The starting design is an antibody Fv, made of heavy-chain (HC) and light-chain (LC) variable domains, modelled against a bacterial TRASH domain-containing protein.

Starting design: VH: QVQLVQSGAEVKKPGASVKVSCKASGYTLIRSVIHWVRQAPGQGLEWMGEIMVIFGLTNYNEKFKSRVTMTRDTSTSTVYMELSSLRSEDTAVYYCARTEADTPDVLWGQGTTVTVSS VL: DIQMTQSPSSLSASVGDRVTITCRASQGIYDDLAWYQQKPGKAPKLLIYSASSLATGVPSRFSGSGSGTDFTFTISSLQPEDIATYYCQQEYDDPLTFGQGTKLEIK

Target: MITDPVCGKRINRGKAHAVVEHEGVAYSLCCPLCQAEFERNPRTYAKPALGEKARKKPDRHPYRGQ

A model of the two together, with the target as the first chain:
Amino acid sequence: MITDPVCGKRINRGKAHAVVEHEGVAYSLCCPLCQAEFERNPRTYAKPALGEKARKKPDRHPYRGQ
Amino acid sequence: QVQLVQSGAEVKKPGASVKVSCKASGYTLIRSVIHWVRQAPGQGLEWMGEIMVIFGLTNYNEKFKSRVTMTRDTSTSTVYMELSSLRSEDTAVYYCARTEADTPDVLWGQGTTVTVSS
Amino acid sequence: DIQMTQSPSSLSASVGDRVTITCRASQGIYDDLAWYQQKPGKAPKLLIYSASSLATGVPSRFSGSGSGTDFTFTISSLQPEDIATYYCQQEYDDPLTFGQGTKLEIK
Repeated sequence: MITDPVCGKRINRGKAHAVVEHEGVAYSLCCPLCQAEFERNPRTYAKPALGEKARKKPDRHPYRGQ
Repeated sequence: QVQLVQSGAEVKKPGASVKVSCKASGYTLIRSVIHWVRQAPGQGLEWMGEIMVIFGLTNYNEKFKSRVTMTRDTSTSTVYMELSSLRSEDTAVYYCARTEADTPDVLWGQGTTVTVSS
Repeated sequence: DIQMTQSPSSLSASVGDRVTITCRASQGIYDDLAWYQQKPGKAPKLLIYSASSLATGVPSRFSGSGSGTDFTFTISSLQPEDIATYYCQQEYDDPLTFGQGTKLEIK
């Protein structure tokens, strides 16, 4: 289970509005307001336990149905 | 030690409104989503909607959208649910429930009984 | 709306029995399913989240499984304190919806 670090909303796979990387950790954001707030003030919200380690692969998005 | 405390029981006439409060003690609600769930006597659970406390952004079950308003006061760590144009079928226990970033657990208030009788 | 159908609606079992309750979603919800226990006069209590993960402090006799549309909740050895109504809930899409409940009684 992934949780939006700004608002605390639980996000299922494939329903995140955006994924933002900060210091090697990917954070999922549920809406544009949360994305903007995270990007403006990442140190306030970025807790590595809430994210996933960022991958260096070119494309992580699944091409098959879920 | 961490609790959601709801306002006391209410008795209302049809056509009136009710406003139920849900106050967090022992923590802040800013990074929480507060859900409202009701349960009519002898019935199951019905989700009414949610509020993202940080922005006051709401998402209502379409069934209630014309009659429900959820608000928050971050300075007092309190959220409110107001249901208008009450009908007898709105008689229920109303619960608030919190989800938040740091735990998968869900914290529930004690419930508020609202009785709508003519 | 995603409809959640529980089976059975009620059930009676003896202490020590394995109890199984099923929940079916009207469309795929991945593993975005929770199980709640509710005792009379009390708020619901989360037992299982993400279909199979135990909530904090929940005894290991409780378990959940499934994904997609078909989910199962199991009590491996029924205890007297497990008398309650059990609800599944999907967290995949709005409005969030609950199953109609399964009332569990002990013989």

Every structure here is computed, and every gain, loss or tie is an estimate rather than a measurement. Residues are numbered sequentially along each chain, not by an antibody scheme.

In CDR-H2, HC M52, I54 and F55 cover a largely nonpolar patch formed by target V6, C7, L33, C34 and Y45. HC V33 and E50 meet target K9, HC T99 and LC E91 meet target R10, and HC R31 hydrogen-bonds to the backbone of target P5. Salt bridges also join HC D102 to target K47 and LC D93 to target K15. Each candidate is made from, and compared with, the best design so far, called the parent.

HC V33, in CDR-H1, rests against target K9. Would you expect HC V33T to help this binder engage the target?

Yes, it is predicted to help. Threonine keeps that contact and hydrogen-bonds to the backbone of target C7 and K9. HC T99 gains a bond to the backbone of target G8, although HC R31 lets go of target P5 and LC E91 loses its salt bridge to target R10. Threonine probably suits the site because it offers exposed backbone a hydroxyl while keeping valine's branched shape. This candidate becomes the parent.

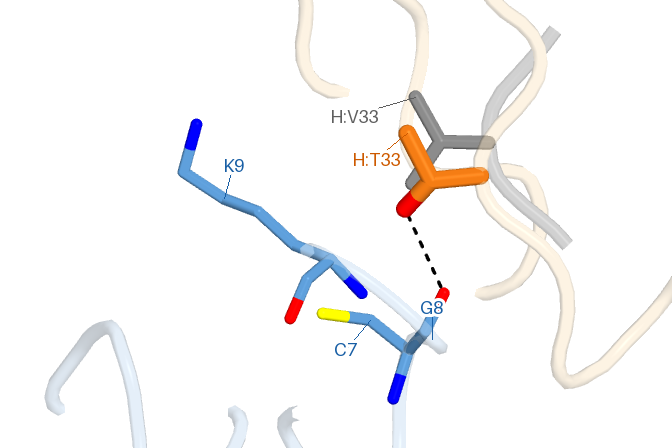
HC V33T is shown with target C7, G8 and K9, with the old side chain gray, the new one orange and target residues blue. These views use one predicted model apiece and draw its polar contacts as dashes; the text follows the consensus of the predictions, so the two can differ.

HC I54, in CDR-H2, lies against target V6 and C7. Does predicted binding get worse or better with HC I54F?

Worse, most likely. The ring touches target V6 and E37 but not C7, while HC F55 loses target V6 and HC E50 stops packing against target K9. The larger side chain seems to disturb the fit around it, so isoleucine stays.

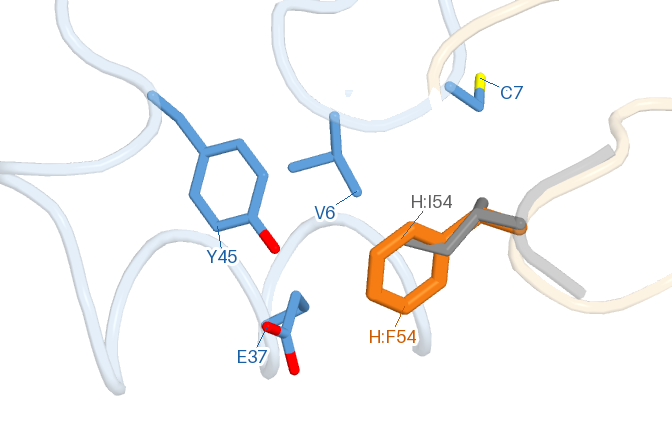
HC I54F is shown with target V6, C7, E37 and Y45.

LC Y30, in CDR-L1, has no lasting contact with the target. Does LC Y30E hurt or help binding?

It helps, by the prediction. Glutamate hydrogen-bonds to target N12, the backbone of LC Y92 bonds to target K15, and HC M52 picks up target C30. A carboxylate is a good acceptor for an asparagine amide, which plausibly gives an idle position a job. The change is carried forward alongside HC V33T.

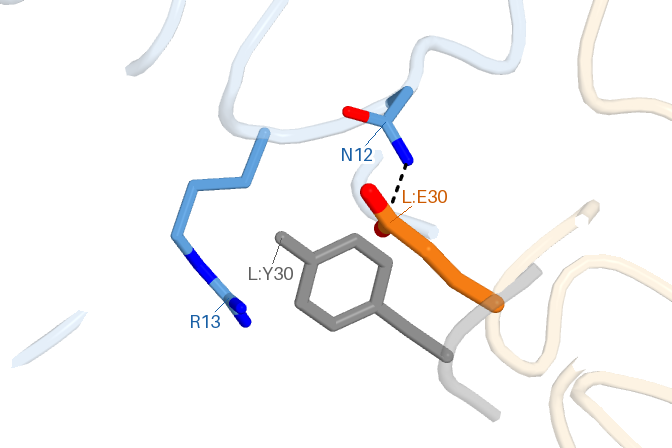
LC Y30E appears beside target N12 and R13.

HC M52, in CDR-H2, now touches target C7 and C30. Does HC M52I enhance binding?

No, computed binding is about the same. Isoleucine holds only target C7, while HC I54 loses target C7 and HC F55 loses target V6. These losses carry no clear cost, perhaps because either nonpolar side chain covers the site adequately. The parent keeps methionine.

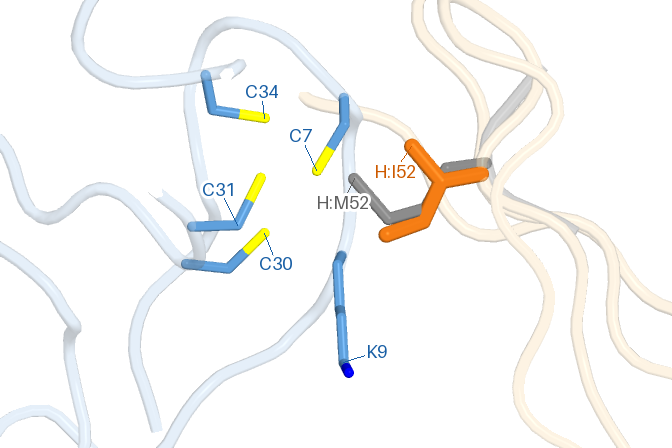
HC M52I is drawn with target C7, K9, C30, C31 and C34.

LC D32, in CDR-L1, sits against target M1 and hydrogen-bonds to its backbone and to target N12. Would you expect LC D32F to improve engagement?

No, it is expected to hinder engagement. Phenylalanine leans on target N12, but its ring cannot replace the hydrogen bonds. LC E30 also loses its bond to target N12, and LC Y92 its bond to target K15. New contacts from LC Y49 and S50 to target M1 apparently do not make up for the disrupted polar network, and aspartate remains.

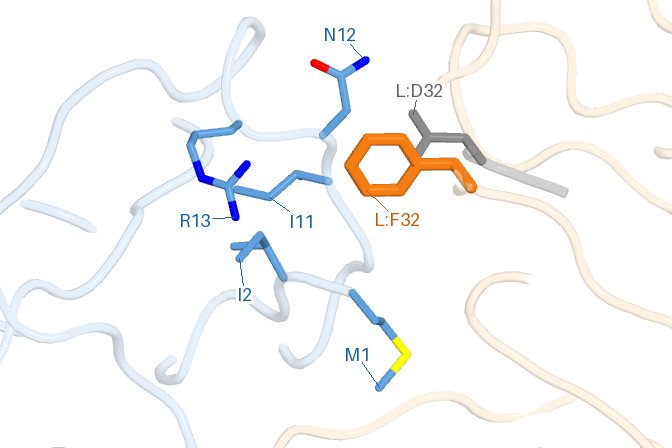
LC D32F is shown among target M1, I2, I11, N12 and R13.

HC F55, in CDR-H2, nestles against target V6 and the helical residues L33 and C34. Is binding worse or better with HC F55N?

Much worse, according to the prediction. The candidate cannot be placed on the target with confidence, so there are no new contacts to interpret. A small polar amide is probably a poor substitute for a broad ring on this hydrophobic surface. The parent stands.

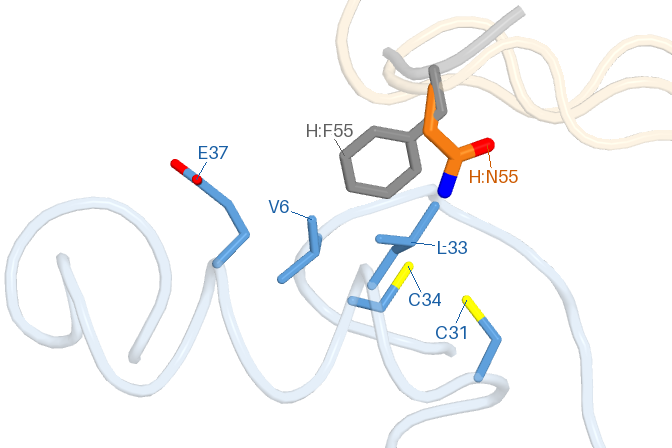
HC F55N is shown with target V6, C31, L33, C34 and E37.

Arginine offers a longer side chain in place of the same ring on target V6, L33 and C34. Does HC F55R hurt or help?

It hurts predicted binding badly, and again no reliable arrangement of the complex emerges. Target E37 is nearby, but that gives no assurance of a salt bridge. Taken with asparagine, the result suggests that this site needs nonpolar or aromatic surface, for which length alone is no substitute. Phenylalanine is retained.

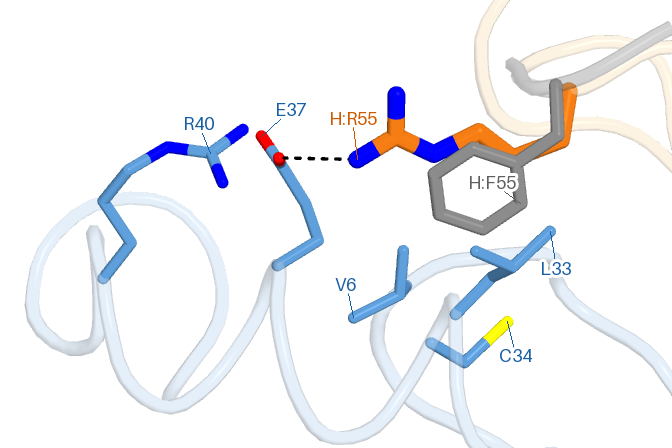
HC F55R appears with target V6, L33, C34, E37 and R40.

HC D102, in CDR-H3, forms a salt bridge with target K47. Does HC D102W enhance binding?

No, modelled binding is essentially unaltered. Tryptophan lies against the same lysine instead of pairing with its charge. Lysine has a hydrocarbon stem as well as a charged tip, so one kind of contact may simply be traded for another. The change is not kept.

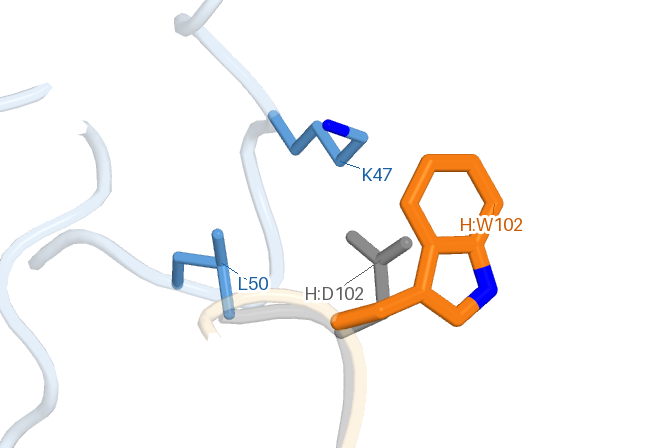
HC D102W is drawn beside target K47 and L50.

HC E100, in CDR-H3, only grazes target T3, G8 and R10. Would you expect HC E100R to help the binder engage?

No, predicted engagement seems unaffected. Arginine brushes target T3 and G8, and HC A101 gains contact with target T3. Meanwhile HC M52 loses target C30, and the backbone of HC T103 loses its bond to target R10. Since reversing the charge does so little, charge alone is unlikely to govern this position. The parent is unchanged.

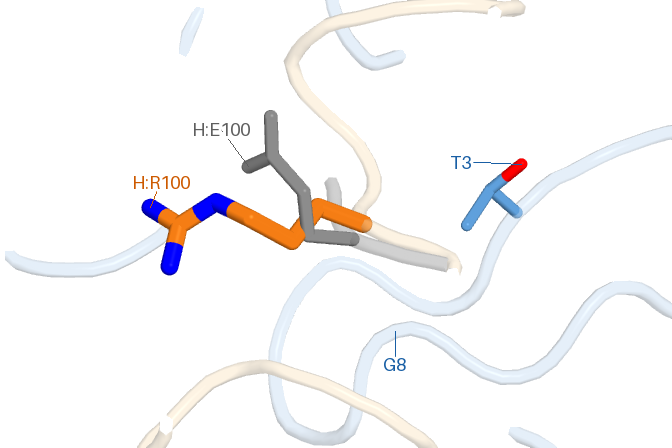
HC E100R is shown near target T3 and G8.

LC E30 hydrogen-bonds to target N12 from CDR-L1. Does modelled binding get worse or better with LC E30S?

Most likely worse. Serine makes only glancing contact with target N12. Its hydroxyl can form hydrogen bonds, but the side chain is probably too short to make this one. Tyrosine does not make it either, which points to glutamate's combination of reach and accepting group. Glutamate stays.

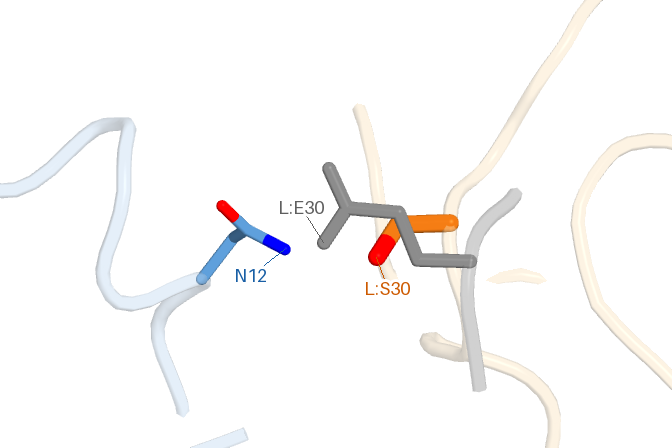
LC E30S is shown with target N12.

HC R31, in CDR-H1, now hydrogen-bonds to the backbone of target T44 and lies against target Y45. Would you say HC R31G hurts or helps?

It hurts, and the predicted loss is large. Glycine makes neither contact and merely skims target V6, C7 and G8. Arginine's long arm and hydrogen-bonding tip likely anchor the loop to the helical stretch at target T44 and Y45, and glycine may also loosen the loop itself. The change is dropped.

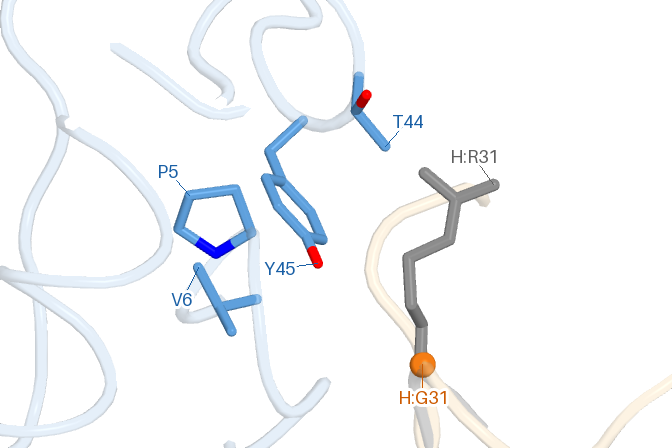
HC R31G appears with target P5, V6, T44 and Y45.

LC S50, in CDR-L2, scarcely reaches target M1. Does LC S50R strengthen binding?

No, the prediction is about level with the parent. Arginine settles against target M1, but brings its positive charge close to target R13, and HC R31 loses its bond to target T44. The added packing may be offset by these costs. Serine is kept.

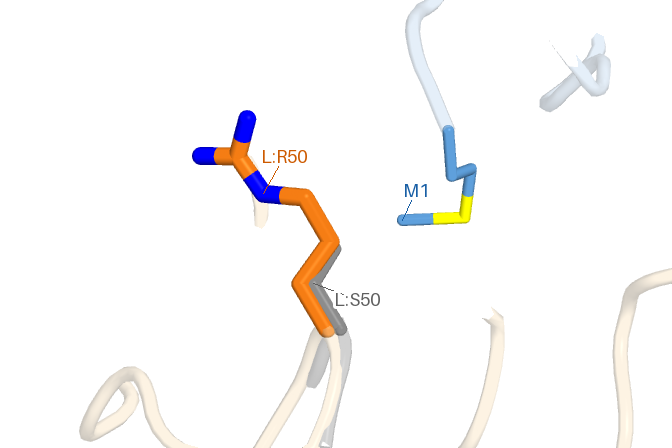
LC S50R is drawn next to target M1.

HC E100 still makes only faint contact from CDR-H3 with target T3, G8 and R10. Would you expect HC E100G to aid engagement?

Yes, the computation says it should. Glycine itself hardly touches target T3 and G8, but HC A101 comes against target T3 and LC E91 recovers its salt bridge with target R10. The backbone bond from HC T103 to target R10 is lost. Arginine also removes the negative charge and brings HC A101 to target T3, without benefit, so the likelier explanation is that glycine's small size or backbone freedom lets its neighbours settle around target R10. This candidate becomes the parent.

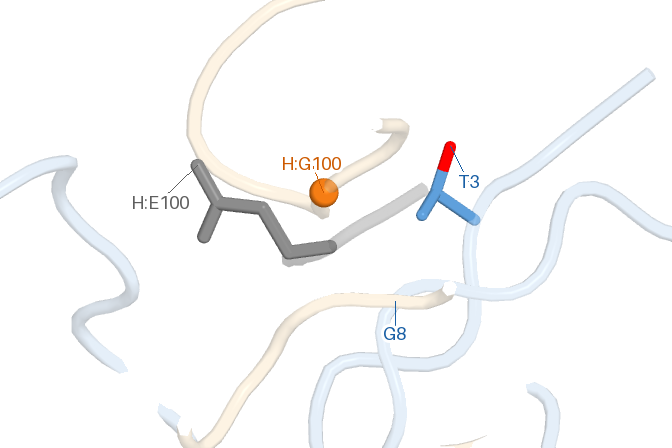
HC E100G is shown with target T3 and G8.

HC R98, at the base of CDR-H3, makes no consistent contact with the target. Does binding become worse or better with HC R98F?

Worse, as modelled. Phenylalanine finds no steady partner on the target either. HC D102 regains a salt bridge with target K47, while HC A101 loses target T3. These shifts hint that arginine helps position the loop, although the contacts do not establish the cause. The parent stands.

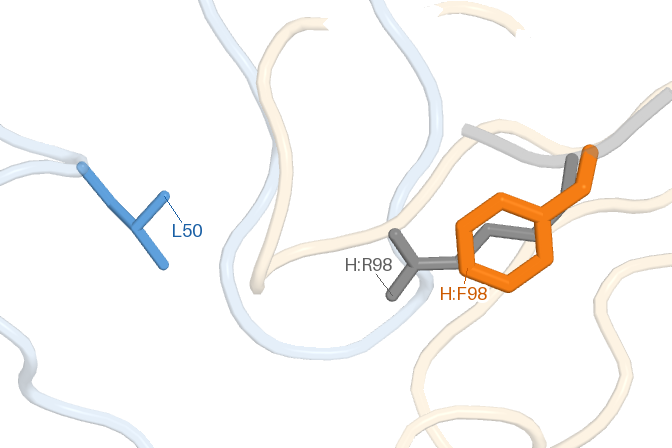
HC R98F is drawn with target L50.

HC S32, in CDR-H1, lightly brushes target C7 and G8. Does HC S32G hurt or help binding?

It is predicted to hurt severely. Glycine brushes the same residues, and HC A101 loses target T3, which hardly explains so large a drop. One possibility is that serine steadies the backbone between HC R31 and T33, both of which hydrogen-bond to the target. Serine remains.

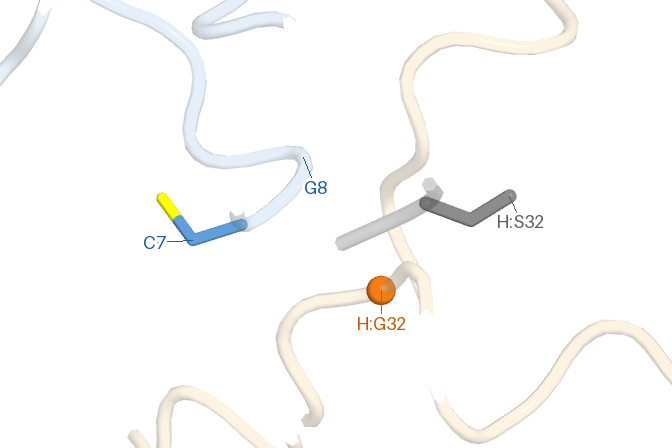
HC S32G appears beside target C7 and G8.

HC L29, also in CDR-H1, has no stable contact with the target. Does HC L29F enhance binding?

No, it reduces predicted binding. Phenylalanine also stays off the target, and the contacts offer no explanation. A residue here commonly points inward to support the loop, where a larger ring might fit poorly. Leucine is retained.

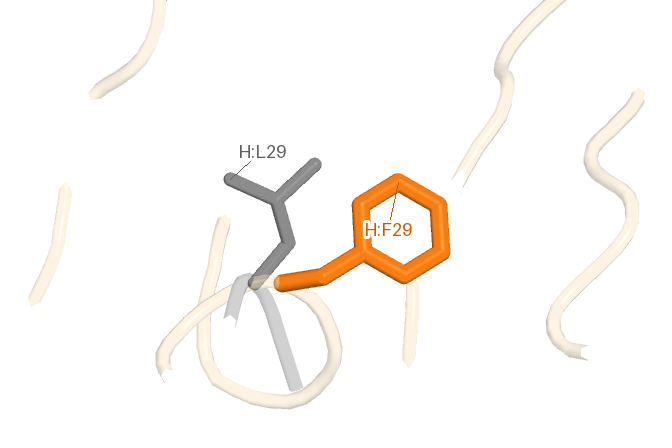
HC L29F is shown with no target residue close enough to be drawn.

LC D32, in CDR-L1, touches target M1 and hydrogen-bonds to target N12 in the current parent. Would you expect LC D32A to help engagement?

No, it is expected to hinder it greatly. Alanine still touches target M1 but gives up the bond to target N12, and HC A101 loses target T3. Both alanine and phenylalanine forfeit that bond, so the missing carboxylate is a more convincing common cause than size. Aspartate stays.

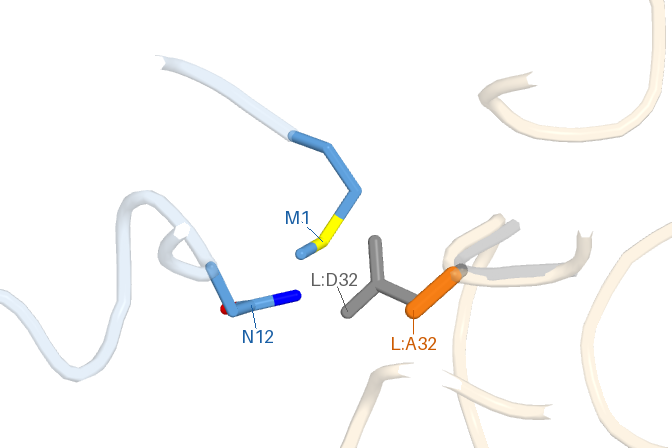
LC D32A is shown with target M1 and N12.

The best design overall carries HC V33T, LC Y30E and HC E100G. It is predicted to bind far better than the starting design, and its interface is modelled with confidence.

Final design: VH: QVQLVQSGAEVKKPGASVKVSCKASGYTLIRSTIHWVRQAPGQGLEWMGEIMVIFGLTNYNEKFKSRVTMTRDTSTSTVYMELSSLRSEDTAVYYCARTGADTPDVLWGQGTTVTVSS VL: DIQMTQSPSSLSASVGDRVTITCRASQGIEDDLAWYQQKPGKAPKLLIYSASSLATGVPSRFSGSGSGTDFTFTISSLQPEDIATYYCQQEYDDPLTFGQGTKLEIK

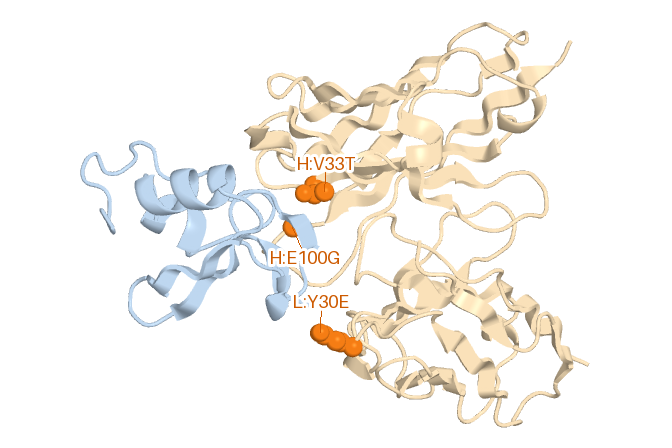
The whole final complex is shown with the target pale blue, the binder pale orange and the side chains that differ from the start as orange spheres.

Against this target, the predictions favor a fitted hydrophobic patch supported by well-placed polar groups. Target V6, L33 and C34 take an aromatic ring at HC 55, with isoleucine beside it at HC 54 and either methionine or isoleucine at HC 52. Threonine at HC 33 and HC 99 bonds to the target backbone from C7 to K9, and arginine at HC 31 reaches target T44 and Y45. Carboxylates at LC 30 and LC 32 hold target N12, while HC E50, LC E91 and LC D93 pair with target K9, R10 and K15 respectively, though no candidate tests those three directly. At HC 100, glycine is preferred to either long charged side chain.

The predictions disfavor polar replacements at HC 55, a larger ring at HC 54, and loss of either acid facing target N12. They also disfavor glycine at HC 31 or HC 32 and phenylalanine at HC 29 or HC 98, so residues that may shape a loop deserve care even when they make little contact with the target.